The target was the tetratrico peptide repeat group 5 domain-containing protein from Gemmatimonadales.

Target sequence: MEAELRGNTDDHRLHGSLGIAYAGLGRKDDAVREAKLGVELMPVERNAFDGIYRVEDLARVYAMVGEHEAAIDQLDYLLSIPGQISVPLLRIDPTWDALSENPRFQALLAKYDQPSE

Starting binder sequence: EEEEDASEGLRFYFDGDDGDYQIDLREFYRVIRSKGLSDDEFIEKLREFLIEFFRAEEEVRRRGRSSEELRSALVRLGRRLLKRYIRRVRRRR

Predicted structure:
């Protein structure tokens, strides 16, 4: 089983990657479970550099399996902190095309595409 | 209607301290399926590959290379390791 890996600093990377693979195969429950475990093993508050990638994995999984509101929740969080995700990247990455007609997603893009007052 | 069976979910972006890199798993999946193996068997073999890759990556990182050399070395490591896994599957009956 995978008990040996749960104590390893690389466990979070494994689970994030497996979550995305399950999502690509259409295995929704397995995908969400694995991606969530990645976030739990490396929370952003413990290490922001590694943790933001696990939250991004979870957002991708949610988008791929049709959990659009949950995906938008994760993207809103990621956009609120310094990191790799940006509005221009959300517009070009095909992963997020499934969210393009969601009014909440469009509002999210507008919220972070504007400069501060 | 033809659906692409090698979806974007089989292209992985590996996060690294010096930058991200990608390993394309679509050939691995196609070879697995061409041998009549299930999606569960693909996931099992993918898990084995990832464990071995992350362990080897740790050793490469300990060698104190520049960021550009590290990224190049990890990409080559991942590709060589993946080819070994693909070859192993192709030899099954």
């Amino acid at each position: 089983m995978e008990a040996e890996l749960r104590g390893n600093t690389d466990d979070h990377r494994l689970h994030g990657s497996l979550g995305i693979a399950y999502a690509g195969l259409g295995r929704k429950d397995d995908a969400v479970r694995e991606a969530k475990l990645g976030v739990e093993l490396m929370p952003v508050e413990r290490n922001a550099f590694d943790g933001i990638y696990r939250v991004e994995d979870l957002a991708r999984v949610y988008a791929m399996v049709g959990e659009h509101e949950a995906a938008i929740d994760q993207l809103d969080y990621l956009l609120s902190i310094p990191g790799q995700i940006s509005v221009p990247l959300l517009r070009i990455d095909p992963t997020w095309d499934a969210l393009s007609e969601n009014p909440r997603f469009q509002a999210l893009l507008a919220k972070y595409d504007q400069p501060s007052e | 209607e033809e659906e692409e069976d090698a979806s974007e979910g089989l292209r992985f972006y590996f996060d690294g301290d010096d930058g991200d890199y990608q390993i394309d798993l679509r050939e691995f999946y196609r070879v697995i399926r061409s041998k009549g193996l299930s999606d569960d068997e693909f996931i099992e073999k993918l898990r084995e590959f990832l464990i071995e890759f992350f362990r080897a990556e740790e050793e490469v990182r300990r060698r104190g290379r520049s960021s550009e050399e590290l990224r190049s070395a990890l990409v080559r490591l991942g590709r060589r390791l993946l080819k070994r896994y693909i070859r192993r599957v192709r030899r099954r009956r």

All structures and outcomes here were computed rather than measured, with each effect judged by comparing predicted interfaces.

The first design made the binder substitutions Phe12Arg, Phe14Ile, Ile43Val and Ile51Val, and ranked level with the starting binder, which remained the current lead. Phe12 had rested on the target's Ile20 and Ala21. In a shifted pose, arginine formed a salt bridge with target Asp93 and touched Pro94, but sat near the like-charged Arg60. Val43 lost target Leu25, so gains and losses may have cancelled.

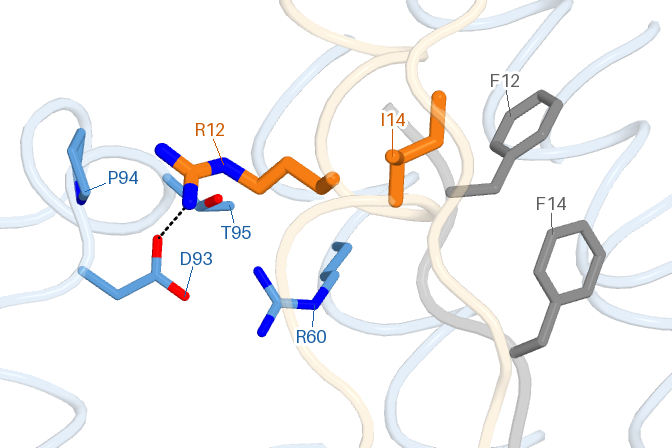
Phe12Arg and Phe14Ile, with the old binder laid onto the new pose, old side chains in gray, new ones in orange, and target Arg60, Asp93, Pro94 and Thr95 in blue. Dashes in these pictures mark polar contacts in a single prediction; the text counts only contacts that most of the models share.

Tyr29Leu, Ile43Ala, Phe54Asp and Arg55Gln together were predicted to impair binding. The Phe54 ring had covered the target's Asp10, Arg13 and Leu14. Aspartate paired with Arg13 but gave up that cover and brought its negative charge close to Asp10. Ala43 also fell short of target Leu25, suggesting that a new salt bridge did not repay the lost nonpolar contact.

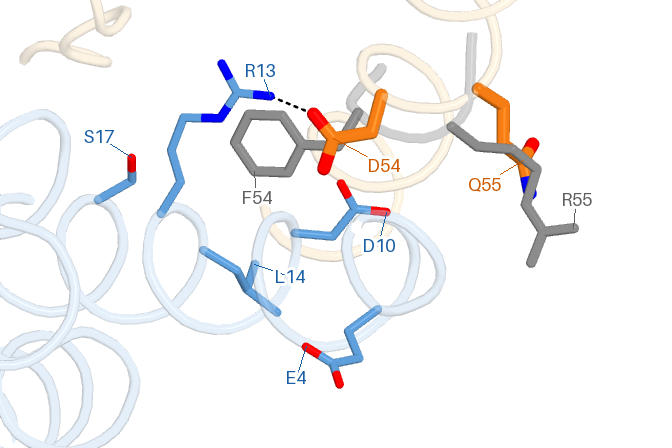
Phe54Asp and Arg55Gln, shown with target Asp10, Arg13 and Leu14.

The pair Asp39Glu and Ile51Tyr was predicted to be harmless. The longer Glu39 kept its contact with target Leu25 and reached Arg27 for a salt bridge, while Tyr51 leaned on target Leu14, which isoleucine had only grazed. These additions brought no net gain, and the current lead stood.

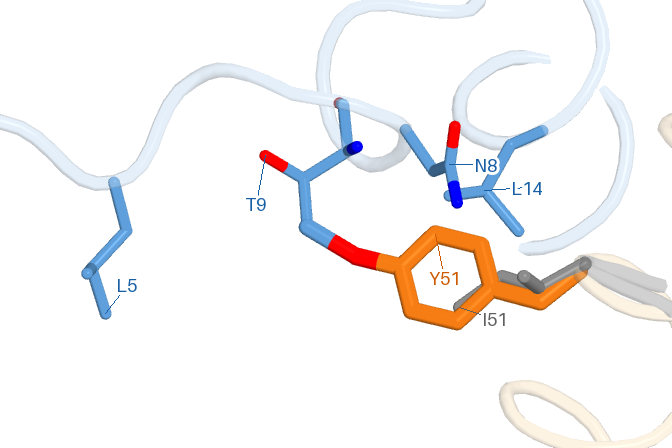
Ile51Tyr, shown with target Leu5, Asn8, Thr9 and Leu14.

With Phe42Leu and Leu46Phe, the binder was predicted to bind more weakly. Position 42 still met target Leu25, but position 46 moved from target Leu18 to Ala21. The swap preserved the overall composition, so where the hydrophobic bulk sat probably mattered.

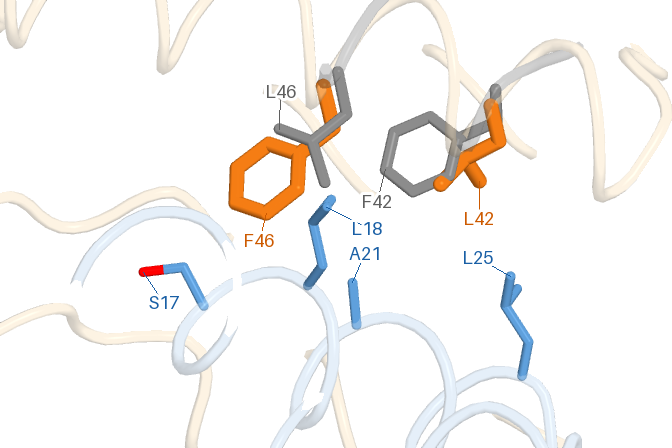
Leu46Phe and Phe42Leu, with target Ser17, Leu18, Ala21 and Leu25.

A design carrying Ile43Leu and Ile51Phe ranked lower than the current lead. Leucine retained isoleucine's contacts with target Tyr22 and Leu25, and Phe51 reached target Leu5. Binder Asp15 lost a backbone hydrogen bond to target Arg13, but that had also happened in harmless designs, so the contacts did not explain the drop.

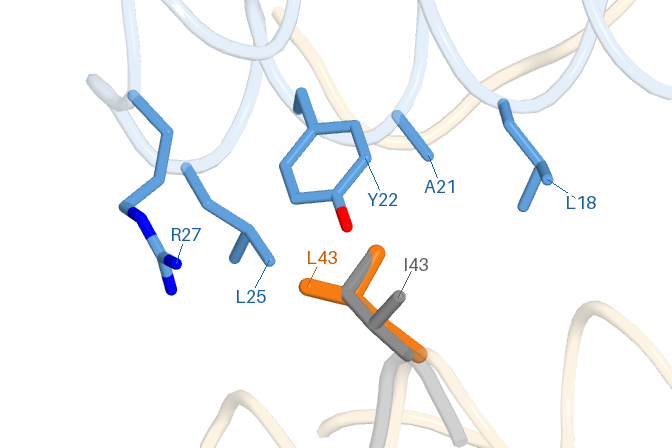
Ile43Leu among target Leu18, Ala21, Tyr22 and Leu25.

Combining Asp15Glu, Phe42Leu, Ile43Thr and Glu57Gln was predicted to be very harmful. In the current lead, Asp15 formed salt bridges with target Arg13 and Arg54, Glu57 also paired with Arg13, and Phe42 and Ile43 lay against target Leu25. The altered binder could not be placed reliably, perhaps because charged and nonpolar contacts were disturbed at once.

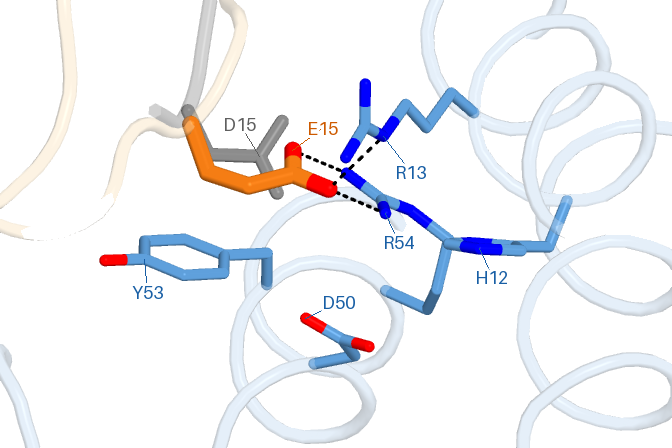
Asp15Glu, with target Arg13, Asp50, Tyr53 and Arg54.

Ile43Val with Arg55His left the ranking about the same and was not kept. The smaller valine held on to target Tyr22 while losing Leu25, an apparently tolerable trim. Neither arginine nor histidine at binder position 55 engaged the target consistently.

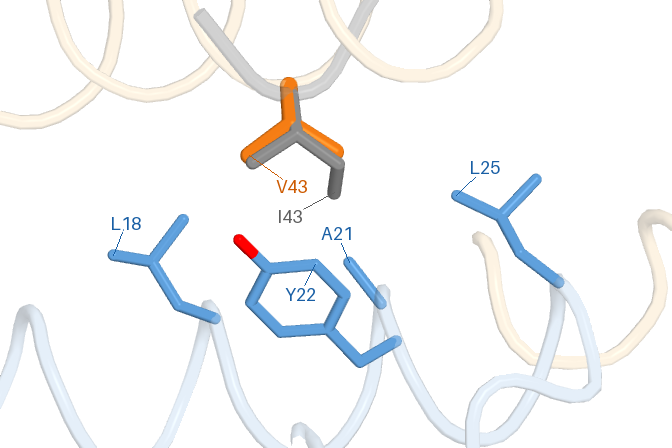
Ile43Val beside target Leu18, Ala21, Tyr22 and Leu25.

Ile43Glu, Leu46Ile, Arg47Gly and Leu50Met, all in the binder's second helix, were predicted to be harmful as a set. Glu43 hydrogen-bonded to target Tyr22 but lost Leu25 and approached the negatively charged Glu34. Ile46 only brushed target Leu18, where leucine had sat firmly, and the pose shifted. Poorer hydrophobic packing was a plausible cause, and glycine may also have loosened the helix.

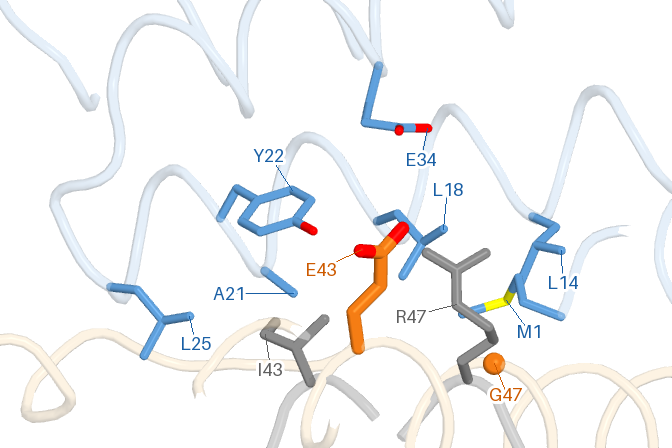
Ile43Glu and Arg47Gly, with target Leu14, Leu18, Tyr22, Leu25 and Glu34.

The design with Tyr29Asp and Leu50Asp ranked far lower. Tyr29 had contacted target Leu25, and Leu50 had nestled against target Leu14 and Leu18. No dependable arrangement of the new complex emerged. Burying a carboxylate against leucines costs it its surrounding water without offering a partner, so either substitution could have been responsible.

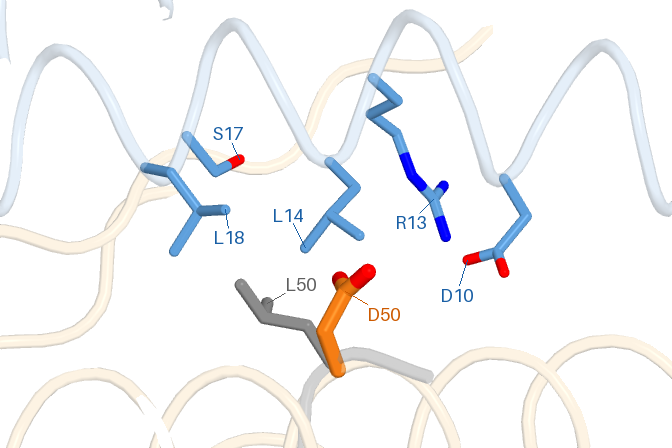
Leu50Asp, with target Arg13, Leu14, Ser17 and Leu18.

Ile51Leu and Arg55Lys were predicted to leave binding essentially unchanged. Leu51 made fuller contact with target Leu14 than isoleucine had, while position 55 still lacked a lasting partner. As with tyrosine earlier, extra contact from position 51 did not displace the current lead.

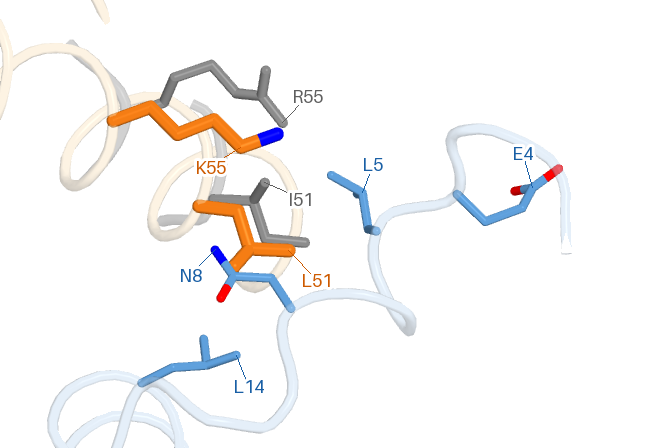
Ile51Leu and Arg55Lys, with target Glu4, Leu5, Asn8 and Leu14.

Together, Asp39Phe, Arg47Glu, Ile51Val and Glu57Ala were predicted to impair binding severely. Phe39 added contact with target Arg27 and Glu47 settled against target Leu18, but Ala57 could not keep the salt bridge to target Arg13. The binder shifted, and its Phe12 left target Ile20 and Ala21. The missing salt bridge was a reasonable suspect, though it was never removed on its own.

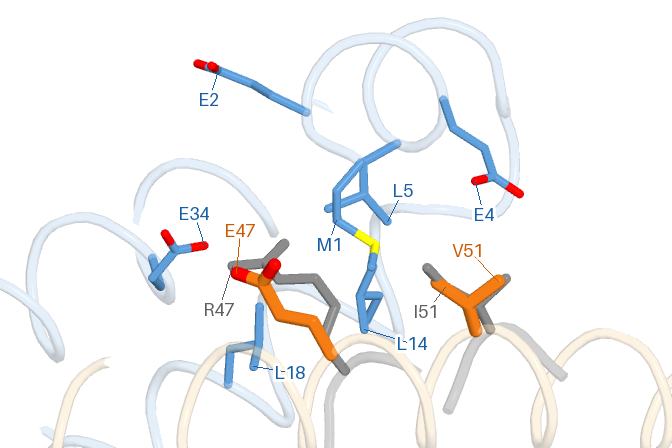
Arg47Glu and Ile51Val, with target Leu5, Leu14, Leu18 and Glu34.

A binder bearing Phe14Leu, Asp15Pro, Phe42Leu and Leu46Phe ranked lower. In an altered pose, Pro15 in the first strand touched target Arg13 but lacked aspartate's salt bridges and backbone hydrogen bond. Phe46 again abandoned target Leu18. Because the swap at 42 and 46 had already ranked lower by itself, proline could not be singled out.

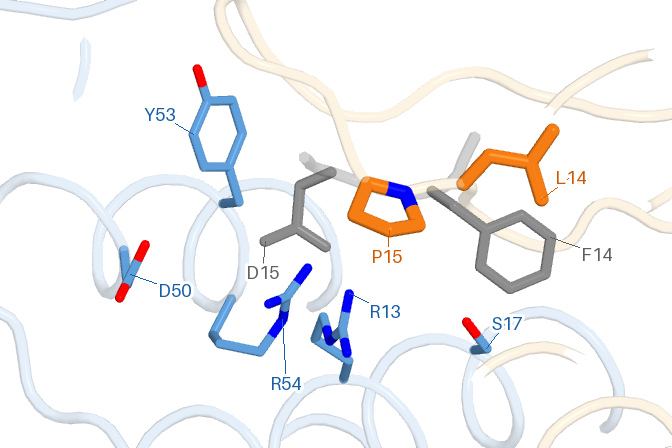
Asp15Pro and Phe14Leu, with target Arg13, Ser17, Tyr53 and Arg54.

Phe42His plus Phe54His gave a design predicted to bind much more weakly. The phenylalanines had covered target Leu25 at one end of the site and Asp10, Arg13 and Leu14 at the other. The new pose was too uncertain to interpret, but histidine's smaller, more polar ring was probably a poor replacement at one or both positions.

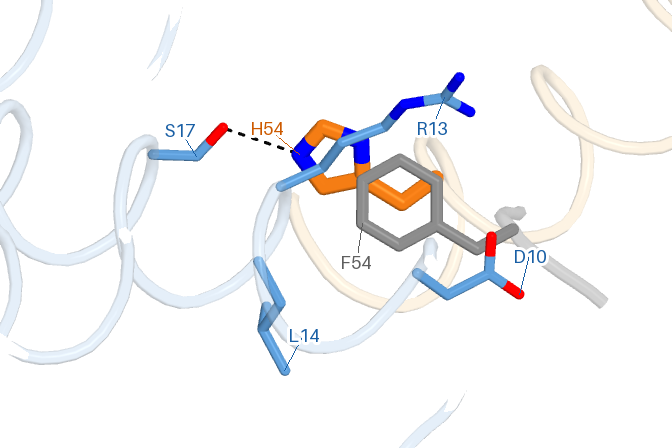
Phe54His near target Asp10, Arg13, Leu14 and Ser17.

Gly9Asn and Phe54Tyr were predicted to improve binding, and this design became the current lead. Tyr54 kept an aromatic ring against target Arg13 and added a hydrogen bond to Ser17, which a phenylalanine side chain cannot make. Asn9, in a loop, only skimmed target Gly24 and Met64. Nearby, binder Leu10 gained target Leu25, binder Tyr13 gained Ile20, and binder Phe12 moved from Ile20 and Ala21 to Ser17. The tyrosine hydroxyl offered the simplest explanation, although neither substitution was tried alone.

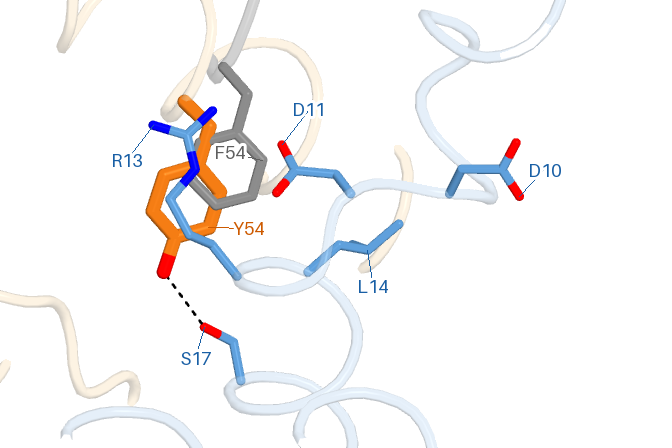
Phe54Tyr near target Asp10, Arg13, Leu14 and Ser17.

On this background, Asn9His, Leu10Pro, Gly16Arg and Ile43Pro ranked far lower. Pro10 lost leucine's contacts with target Ala21, Gly24 and Leu25, while Pro43 kept only target Tyr22 and may have distorted its helix. Arg16 lay against target Tyr53 and Gln84, but lost glycine's backbone hydrogen bond to Tyr53 and approached the positive Arg60. The pose moved, and several of these changes probably contributed.

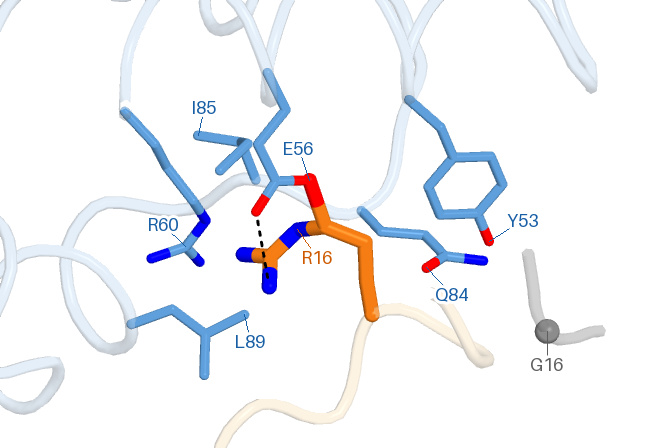
Gly16Arg, with the old binder laid onto the new pose, beside target Tyr53, Glu56, Arg60 and Gln84.

The set Asn9Ile, Asp15Met, Gly16Met and Ile43Leu was predicted to be harmful. Ile9 settled on target Gly24 and Leu43 added target Ala21, but neither methionine found a steady partner in the shifted complex. Asp15's salt bridge to target Arg54 and Gly16's backbone hydrogen bond to target Tyr53 both disappeared, which likely outweighed the added nonpolar contact.

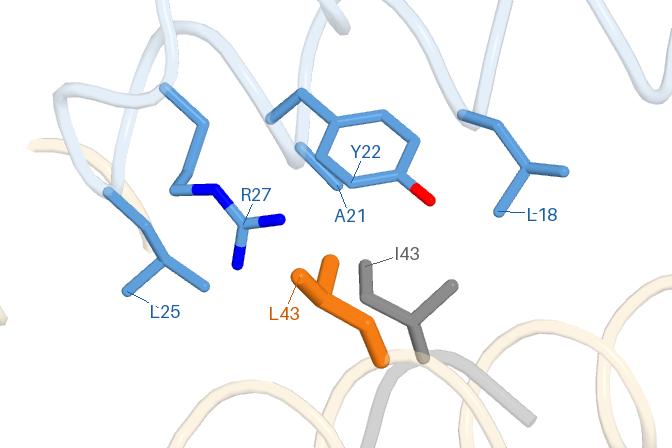
Ile43Leu, with target Ala21, Tyr22, Leu25 and Arg27.

With Tyr13Leu, Asp20Arg, Ile43Met and Arg47Ala, the binder was predicted to bind more tightly, and all four substitutions passed into the current lead. Asp20, on the second strand, had paired with target Arg60 while sitting near the like-charged Glu56. Arginine instead formed salt bridges with target Glu56 and Asp57 and lay along Tyr53, despite the nearby Arg54 and Arg60. The flexible Met43 kept target Tyr22 and Leu25 and added Leu18 and Ala21. Leu13 retained target Ile20 and Arg60 but lost a backbone hydrogen bond to Ser17, and Ala47 largely withdrew from target Leu18. Better charge pairing and fuller hydrophobic coverage could each have helped.

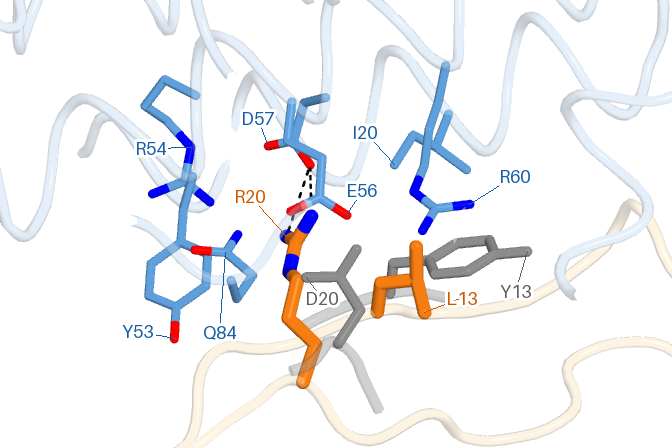
Asp20Arg and Tyr13Leu, with target Ile20, Tyr53, Glu56, Asp57 and Arg60.

Adding Arg11Trp, Leu13Phe, Asp39Glu and Met43Tyr was predicted to impair binding greatly. Trp11 lost arginine's hydrogen bond to target Thr95 and made only glancing contact with Ile20 and Ala21. Tyr43 hydrogen-bonded to the backbone of target Ala21 but no longer reached Leu18. Phe13 regained the backbone bond to target Ser17, and Glu39 paired with target Arg27 as it had in a harmless design, so positions 11 and 43 seemed the likelier causes.

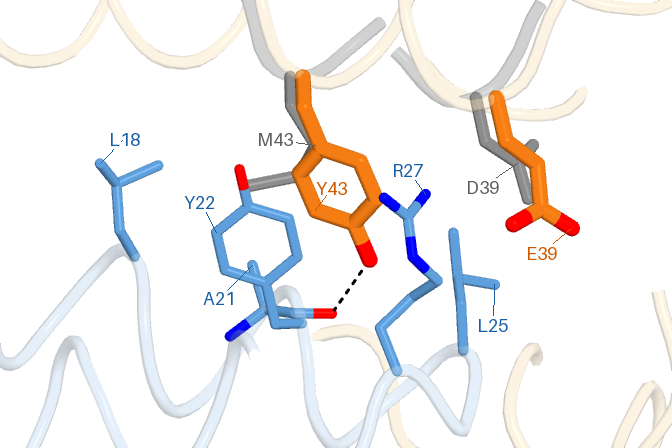
Met43Tyr and Asp39Glu, with target Leu18, Ala21, Tyr22, Leu25 and Arg27.

The best design overall carried Gly9Asn, Tyr13Leu, Asp20Arg, Ile43Met, Arg47Ala and Phe54Tyr. It ranked far higher than the starting binder, and its interface was predicted with confidence.

Final binder sequence: EEEEDASENLRFLFDGDDGRYQIDLREFYRVIRSKGLSDDEFMEKLAEFLIEFYRAEEEVRRRGRSSEELRSALVRLGRRLLKRYIRRVRRRR

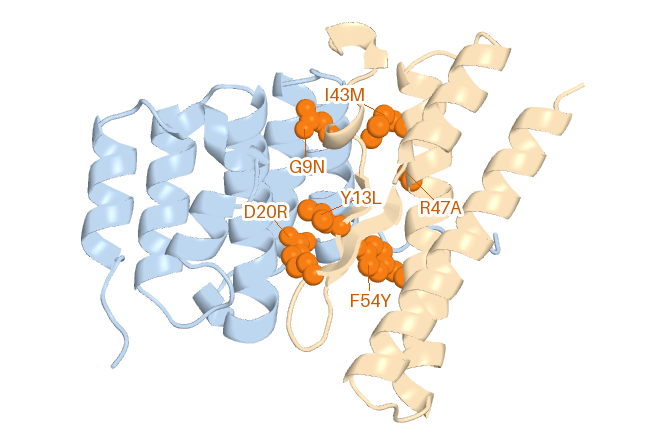
The whole final complex, with the target in pale blue, the binder in pale orange, and side chains that differ from the start as orange spheres.

The predictions favored a binder that covered the target's hydrophobic stripe of Leu14, Leu18, Ala21, Tyr22 and Leu25 with well-fitted nonpolar side chains. Binder Phe42, Met43 and Leu50 did this, supported by Leu10 and Tyr29, and designs that replaced Leu46 all ranked lower. At position 54, the preferred design had an aromatic ring whose hydroxyl could reach target Ser17.

Around that core, the predictions favored complementary charges: acids at binder positions 15, 40 and 57 facing target Arg54, Arg27 and Arg13, respectively, and arginine at 20 facing target Glu56 and Asp57. Hydrogen bonds ran from binder Gly16 to target Tyr53 and from binder Arg11 to target Thr95. Binder positions 51 and 55 tolerated several side chains without benefit.

Because substitutions always came in groups, the features to avoid were inferred from combinations. The predictions disfavored acids or histidines in place of the core hydrophobic residues, prolines at the interface, tyrosine at 43, phenylalanine at 46, and the loss of the salt bridges made by binder Asp15 and Glu57.